Student: The target is GADD45 alpha (growth arrest and DNA damage-inducible protein) from Pectinidae: MIVKISQHLKNIERKEEKSTVNMTLTDINNNTAEQRNMAKISFTFKETLQQAVKEGRITIGGYQCAKQMQGKSDRFAFCVFPEQTTDDAMTSIERILLEAYCREHRIRIVRVDNSKNLGKLFCKIANKRYNRENDYNCVLVEKSRNSISLDEVLFMESHRQAMKADPWHVTEIPS

The starting minibinder is: SSDEMIARMNPEQRVQFEALRNYAAKLRRRIALGDDGFFAAVSDPGERRRLRRAIADHLARASELVDELQ

All structures and binding effects here are computed, not measured.

Is tryptophan in place of the binder's Ala24, which touches target Ile93 and Ile96, likely to hurt the interaction?

Tutor: Yes, badly, and no reliable pose is predicted. The large indole probably cannot fit where a methyl group meets the target helix.

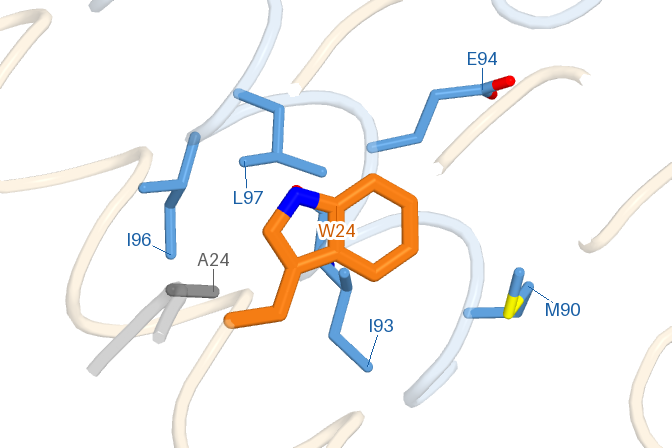
Tryptophan replacing Ala24, overlaid on the parent pose near Ile93 and Ile96 (old side chain gray, new orange, target blue). Here and below, any dashes link polar atoms that lie close in one sampled model; a bond that most other predictions lack is treated as absent in the text.

Student: Binder Leu59 contacts target Ala66, Leu97, Leu98 and Tyr101. Would tyrosine in its place tighten or loosen the grip?

Tutor: Loosen it greatly, the predictions say. Tyrosine hydrogen-bonds to the backbone of target Gly62 and Tyr63 but leaves Tyr101. This hydrophobic pocket seems better matched to leucine.

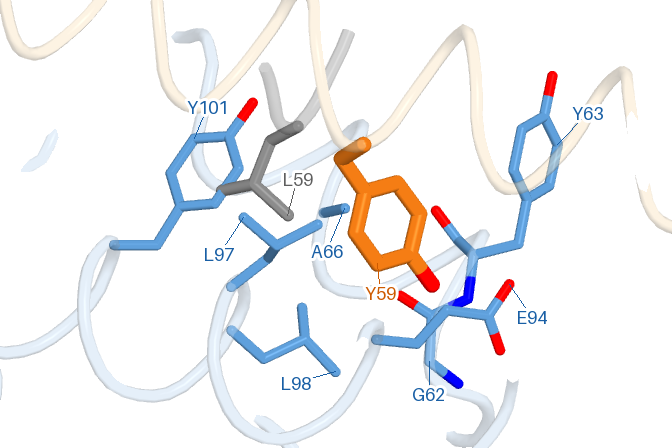
Tyrosine replacing Leu59, with target Gly62, Tyr63 and Tyr101.

Student: Sort this mutant as stronger, weaker or unchanged: glutamine, tyrosine, tryptophan and methionine in place of Ser2, Gly34, Ile55 and Val66, respectively. Ser2 hydrogen-bonds to target Asp88 and Met90, and Gly34 grazes Arg103. Ile55 meets target Ala100, Tyr101 and Glu104, and Val66 meets Tyr63 and Met90.

Tutor: Predicted far weaker, without a dependable pose. Every side chain grows, so crowding is plausible, but no single change can be blamed.

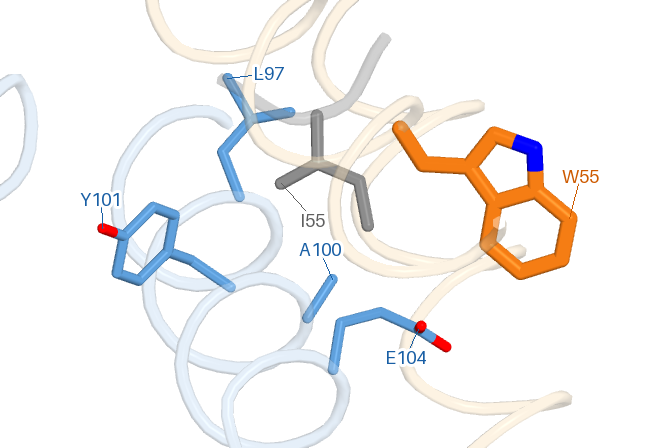
Tryptophan replacing Ile55, overlaid on the parent pose near target Ala100 and Tyr101.

Student: Are tyrosine, arginine, alanine and methionine in place of Phe17, Tyr23, Ile31 and Arg52 worth pursuing? The originals cover, in order, the target's Ala89, Met90 and Ile93; Leu97; Ala100 and Arg103; and Glu104 and His105.

Tutor: No, predicted binding is much worse, with no trustworthy pose. Together they may strip away too much hydrophobic packing.

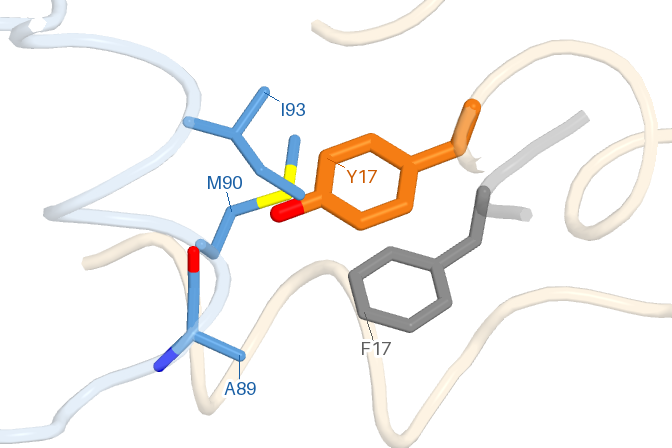
Tyrosine replacing Phe17, overlaid on the parent pose near target Met90 and Ile93.

Student: Is binding better with glutamine, phenylalanine, lysine and asparagine in place of Arg21, Ala32, Arg48 and Leu65? Arg21 touches target Ile93, Arg48 pairs with Glu104, and Ala32 and Leu65 brush Trp168 and Met90, respectively.

Tutor: It is predicted to be far worse. The pose is too uncertain to show why.

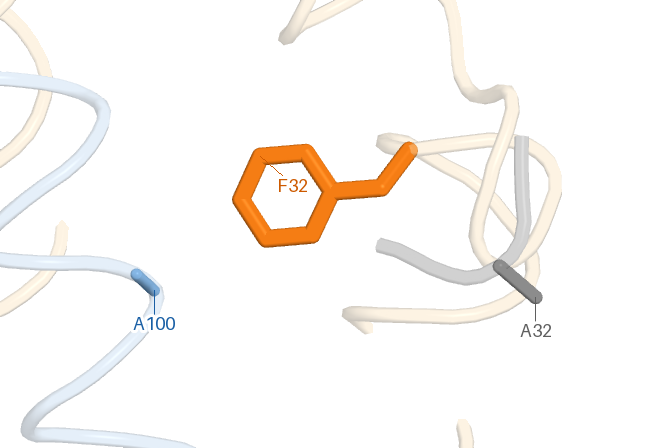
Phenylalanine replacing Ala32, overlaid on the parent pose near target Ala100.

Student: Binder Phe39 rests on target Arg103. Where does arginine in its place stand relative to the parent sequence?

Tutor: Ahead in predicted binding, so it is carried forward. Arginine hydrogen-bonds to the backbone of target Glu104 and lies against Arg106, despite their like charges. This polar edge may favor a flexible hydrogen-bond donor.

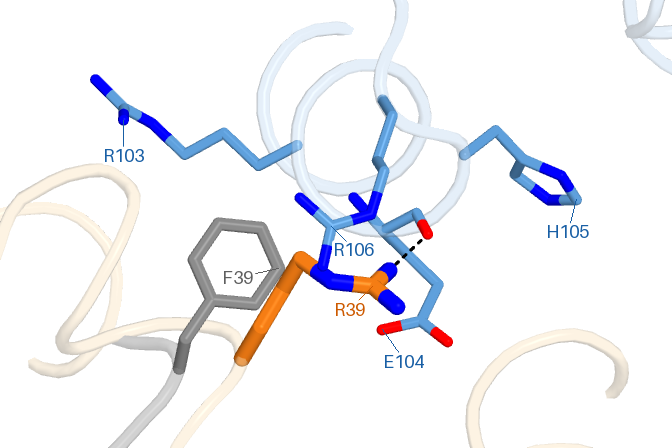
Arginine replacing Phe39, with target Glu104 and Arg106.

Student: Would leucine, proline, tyrosine and valine in place of Arg30, Asp35, Phe38 and Ile55 hurt? Arg30 has no lasting contact, and Asp35 forms a salt bridge with target Arg103. Phe38 touches target Ala100, Arg103 and Glu104, and Ile55 touches Ala100, Tyr101 and Glu104.

Tutor: No, they are predicted to help, and all four join the parent sequence. Pro35 meets target Arg103 and Pro167, Tyr38 hydrogen-bonds to Glu104, and Val55 keeps Ala100 and Tyr101. Leu30 makes no lasting contact, and Arg39 loses its Glu104 bond. The helices may sit more snugly, but the credit cannot be divided.

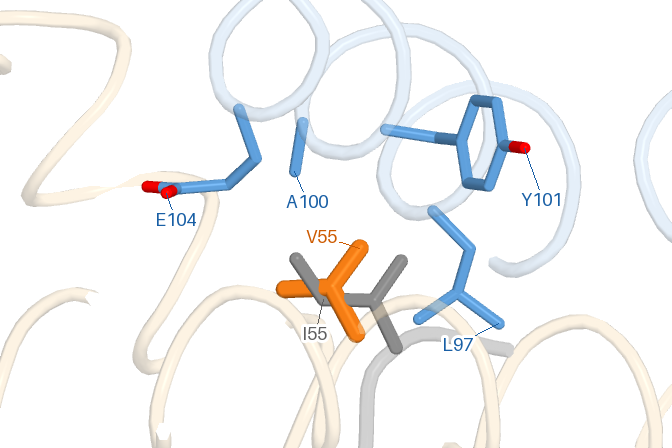
Valine replacing Ile55, with target Ala100, Tyr101 and Glu104.

Student: Would glutamine in place of Arg28, which leans on target Ile96, tighten or loosen the grip?

Tutor: Neither, by prediction, so arginine stays. Glutamine also reaches Ile96, suggesting that the contact needs no charge.

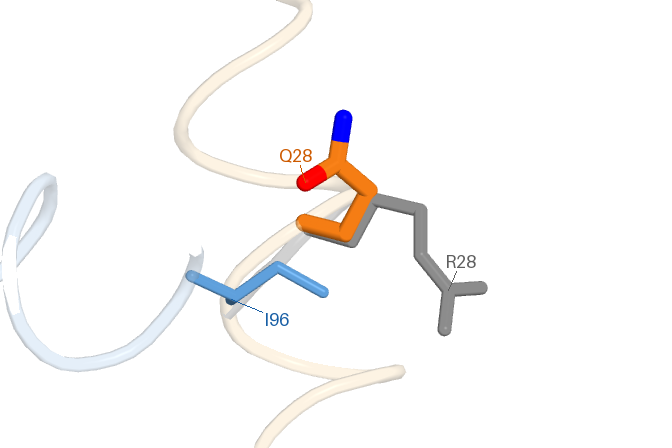
Glutamine replacing Arg28, with target Ile96.

Student: Is tyrosine in place of Leu27, which contacts target Ile96 and Ala100, stronger, weaker or unchanged?

Tutor: About unchanged in predicted strength, so leucine stays. The ring keeps target Ala100 and trades Ile96 for Leu97, apparently an even exchange.

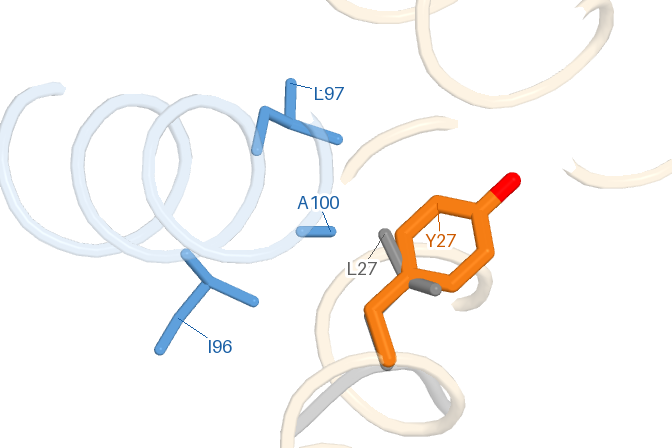
Tyrosine replacing Leu27, with target Ile96, Leu97 and Ala100.

Student: Are tyrosine, leucine, alanine and glutamine in place of Ser2, Tyr23, Leu27 and Pro35 worth pursuing? The originals engage, in order, the target's Asp88 and Met90; Leu97; Ile96 and Ala100; and Arg103 and Pro167.

Tutor: No, predicted binding falls steeply and no convincing pose emerges. Losing serine's hydrogen bonds and shrinking two hydrophobic side chains could both contribute.

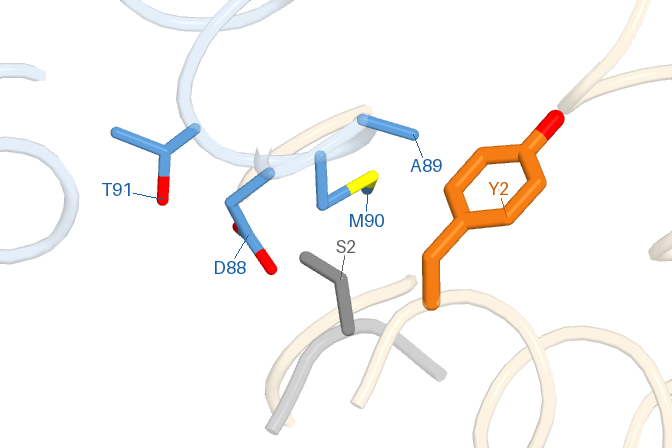
Tyrosine replacing Ser2, overlaid on the parent pose near target Asp88 and Met90.

Student: Is binding better with tyrosine in place of Ala60, which touches target Gln70?

Tutor: Not better; it is predicted to be similar, and alanine stays. Tyrosine also meets only Gln70, so its bulk seems to add little.

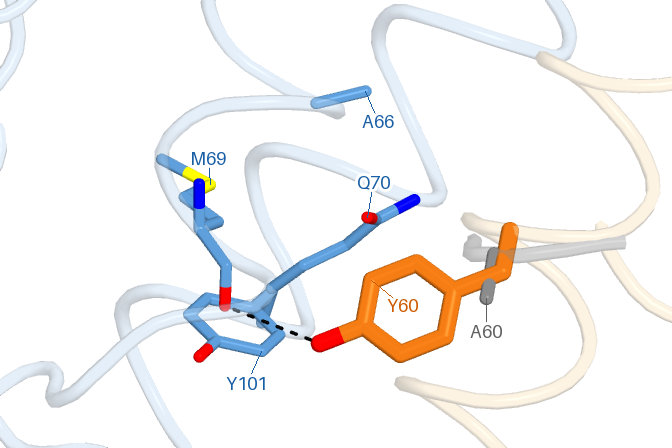
Tyrosine replacing Ala60, with target Gln70.

Student: Binder Phe17 covers target Met90 and Ile93. Where does leucine in its place stand?

Tutor: Roughly level in predicted binding, so phenylalanine stays. Leucine loses Ile93 but retains Met90, which may be enough.

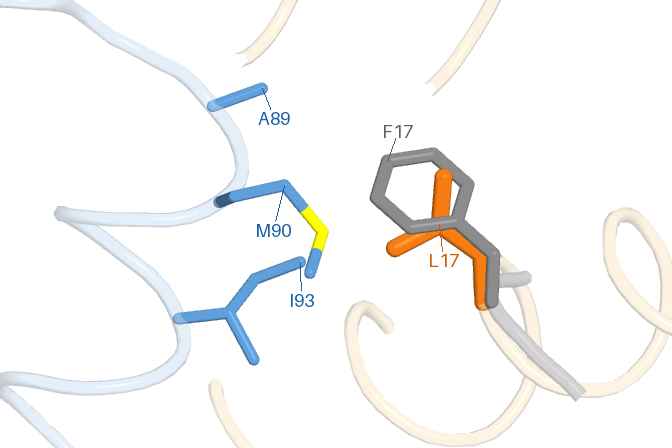
Leucine replacing Phe17, with target Met90 and Ile93.

Student: Is asparagine in place of Leu59, nestled among target Ala66, Met69, Leu97, Leu98 and Tyr101, likely to hurt?

Tutor: Yes, severely, in the predictions. The binder docks differently, with Asn59 hydrogen-bonding to target Glu99 and touching Arg103. Like tyrosine, asparagine probably lacks the nonpolar shape the pocket needs.

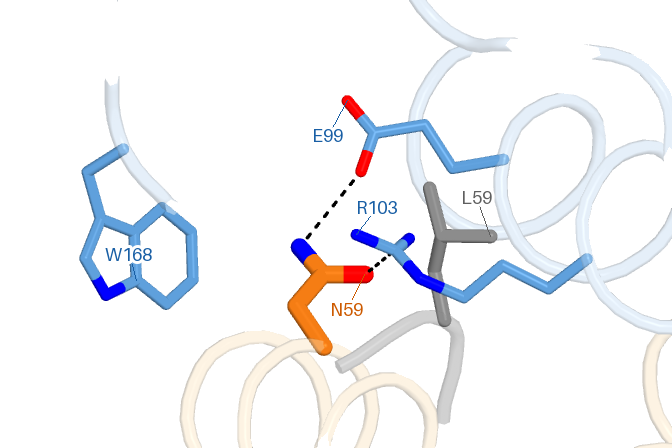
Asparagine replacing Leu59, with the parent overlaid on the mutant's pose near target Glu99 and Arg103.

Student: Binder Tyr38 touches target Arg103 and hydrogen-bonds to Glu104. Would alanine in its place tighten or loosen the grip?

Tutor: Likely neither, and tyrosine stays. Alanine merely grazes Arg103, so the ring and its hydrogen bond look dispensable.

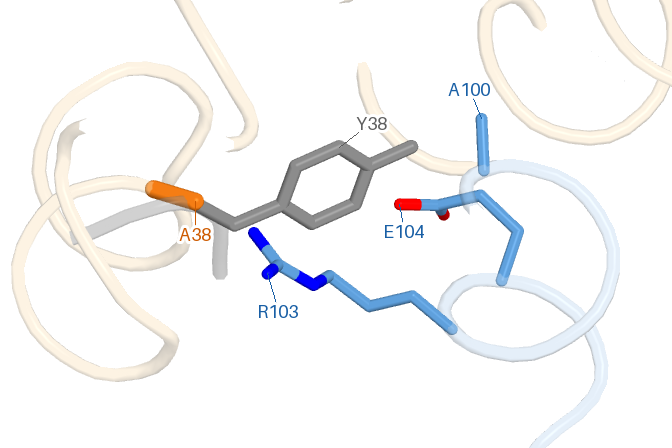
Alanine replacing Tyr38, with target Arg103 and Glu104.

Student: How would you sort tyrosine, glutamine, leucine and threonine in place of Phe17, Arg21, Tyr38 and Val55? The originals contact, in order, the target's Met90 and Ile93; Ile93; Arg103 and Glu104; and Ala100 and Tyr101.

Tutor: As a much weaker predicted binder. Tyr17 keeps its partners, Gln21 nearly loses target Ile93, and Leu38 meets Ala100 and Glu104. Thr55 gives up target Ala100 and hydrogen-bonds to Glu104. Added polarity on the hydrophobic face may be costly, though no change is isolated.

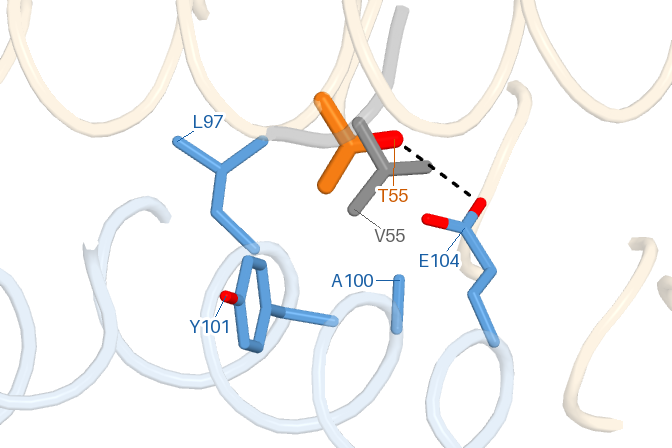
Threonine replacing Val55, with target Ala100, Tyr101 and Glu104.

Student: Are phenylalanine, glycine, arginine and tyrosine in place of Leu27, Leu51, His58 and Ala60 worth pursuing? The originals touch, in order, the target's Ile96 and Ala100; Glu104; Leu97, faintly; and Gln70.

Tutor: No, predicted binding is worse, and the pose shifts. Phe27 loses target Ile96, Gly51 loses Glu104, Arg58 only skims Leu97, and Tyr60 adds Ala66 and Lys67. Tyrosine alone was neutral at position 60, and glycine may loosen the binder's helix, but the cause remains uncertain.

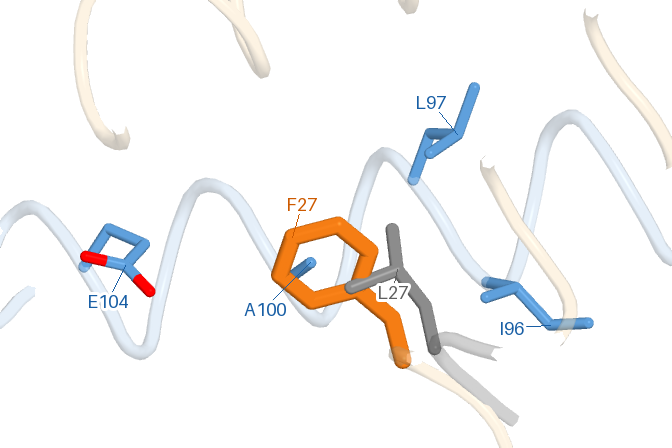
Phenylalanine replacing Leu27, with target Ile96 and Ala100.

Student: Is binding better with serine in place of Arg48, which forms a salt bridge with target Glu104?

Tutor: No, it is predicted to be far worse. The binder adopts another pose, with Ser48 against target Ile93. Short, uncharged serine cannot replace a salt bridge that probably holds the binder in register.

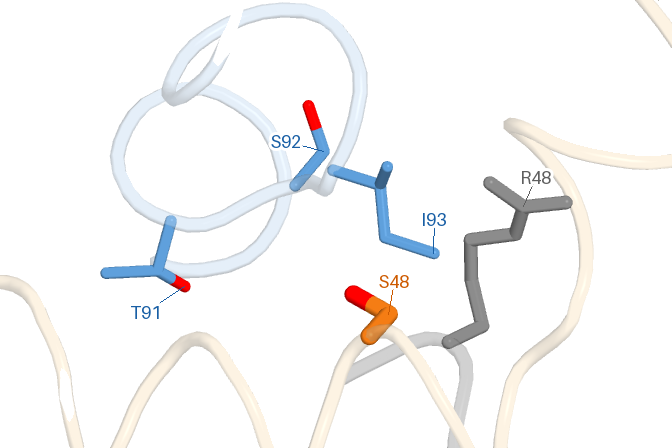
Serine replacing Arg48, with the parent overlaid on the mutant's pose near target Ile93.

Student: Which design is best overall?

Tutor: The one carrying Leu30, Pro35, Tyr38, Arg39 and Val55, predicted to bind far better than the start: SSDEMIARMNPEQRVQFEALRNYAAKLRRLIALGPDGYRAAVSDPGERRRLRRAVADHLARASELVDELQ

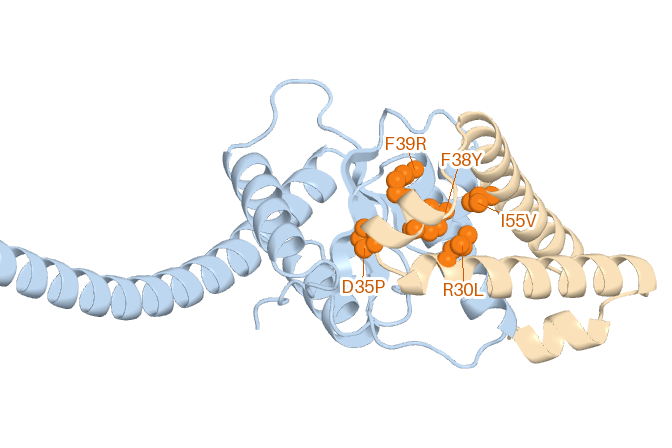
The final complex, with the target pale blue, the binder pale orange and changed side chains as orange spheres.

Student: What does this target want from a binder?

Tutor: The predictions favor close hydrophobic packing along the target helix from Met90 to Tyr101, with polar contacts at its ends. On the binder, they most clearly favor small alanine at 24, leucine at 59 and arginine at 48, opposite target Glu104. Arginine also beats phenylalanine at 39. Ser2's hydrogen bonds and Val55's packing look useful, though those positions changed only in combinations. Positions 17, 27, 28, 38 and 60 each tolerate the single change tried. The predictions argue against bulk at 24, polar or oversized side chains at 59, and losing the salt bridge at 48.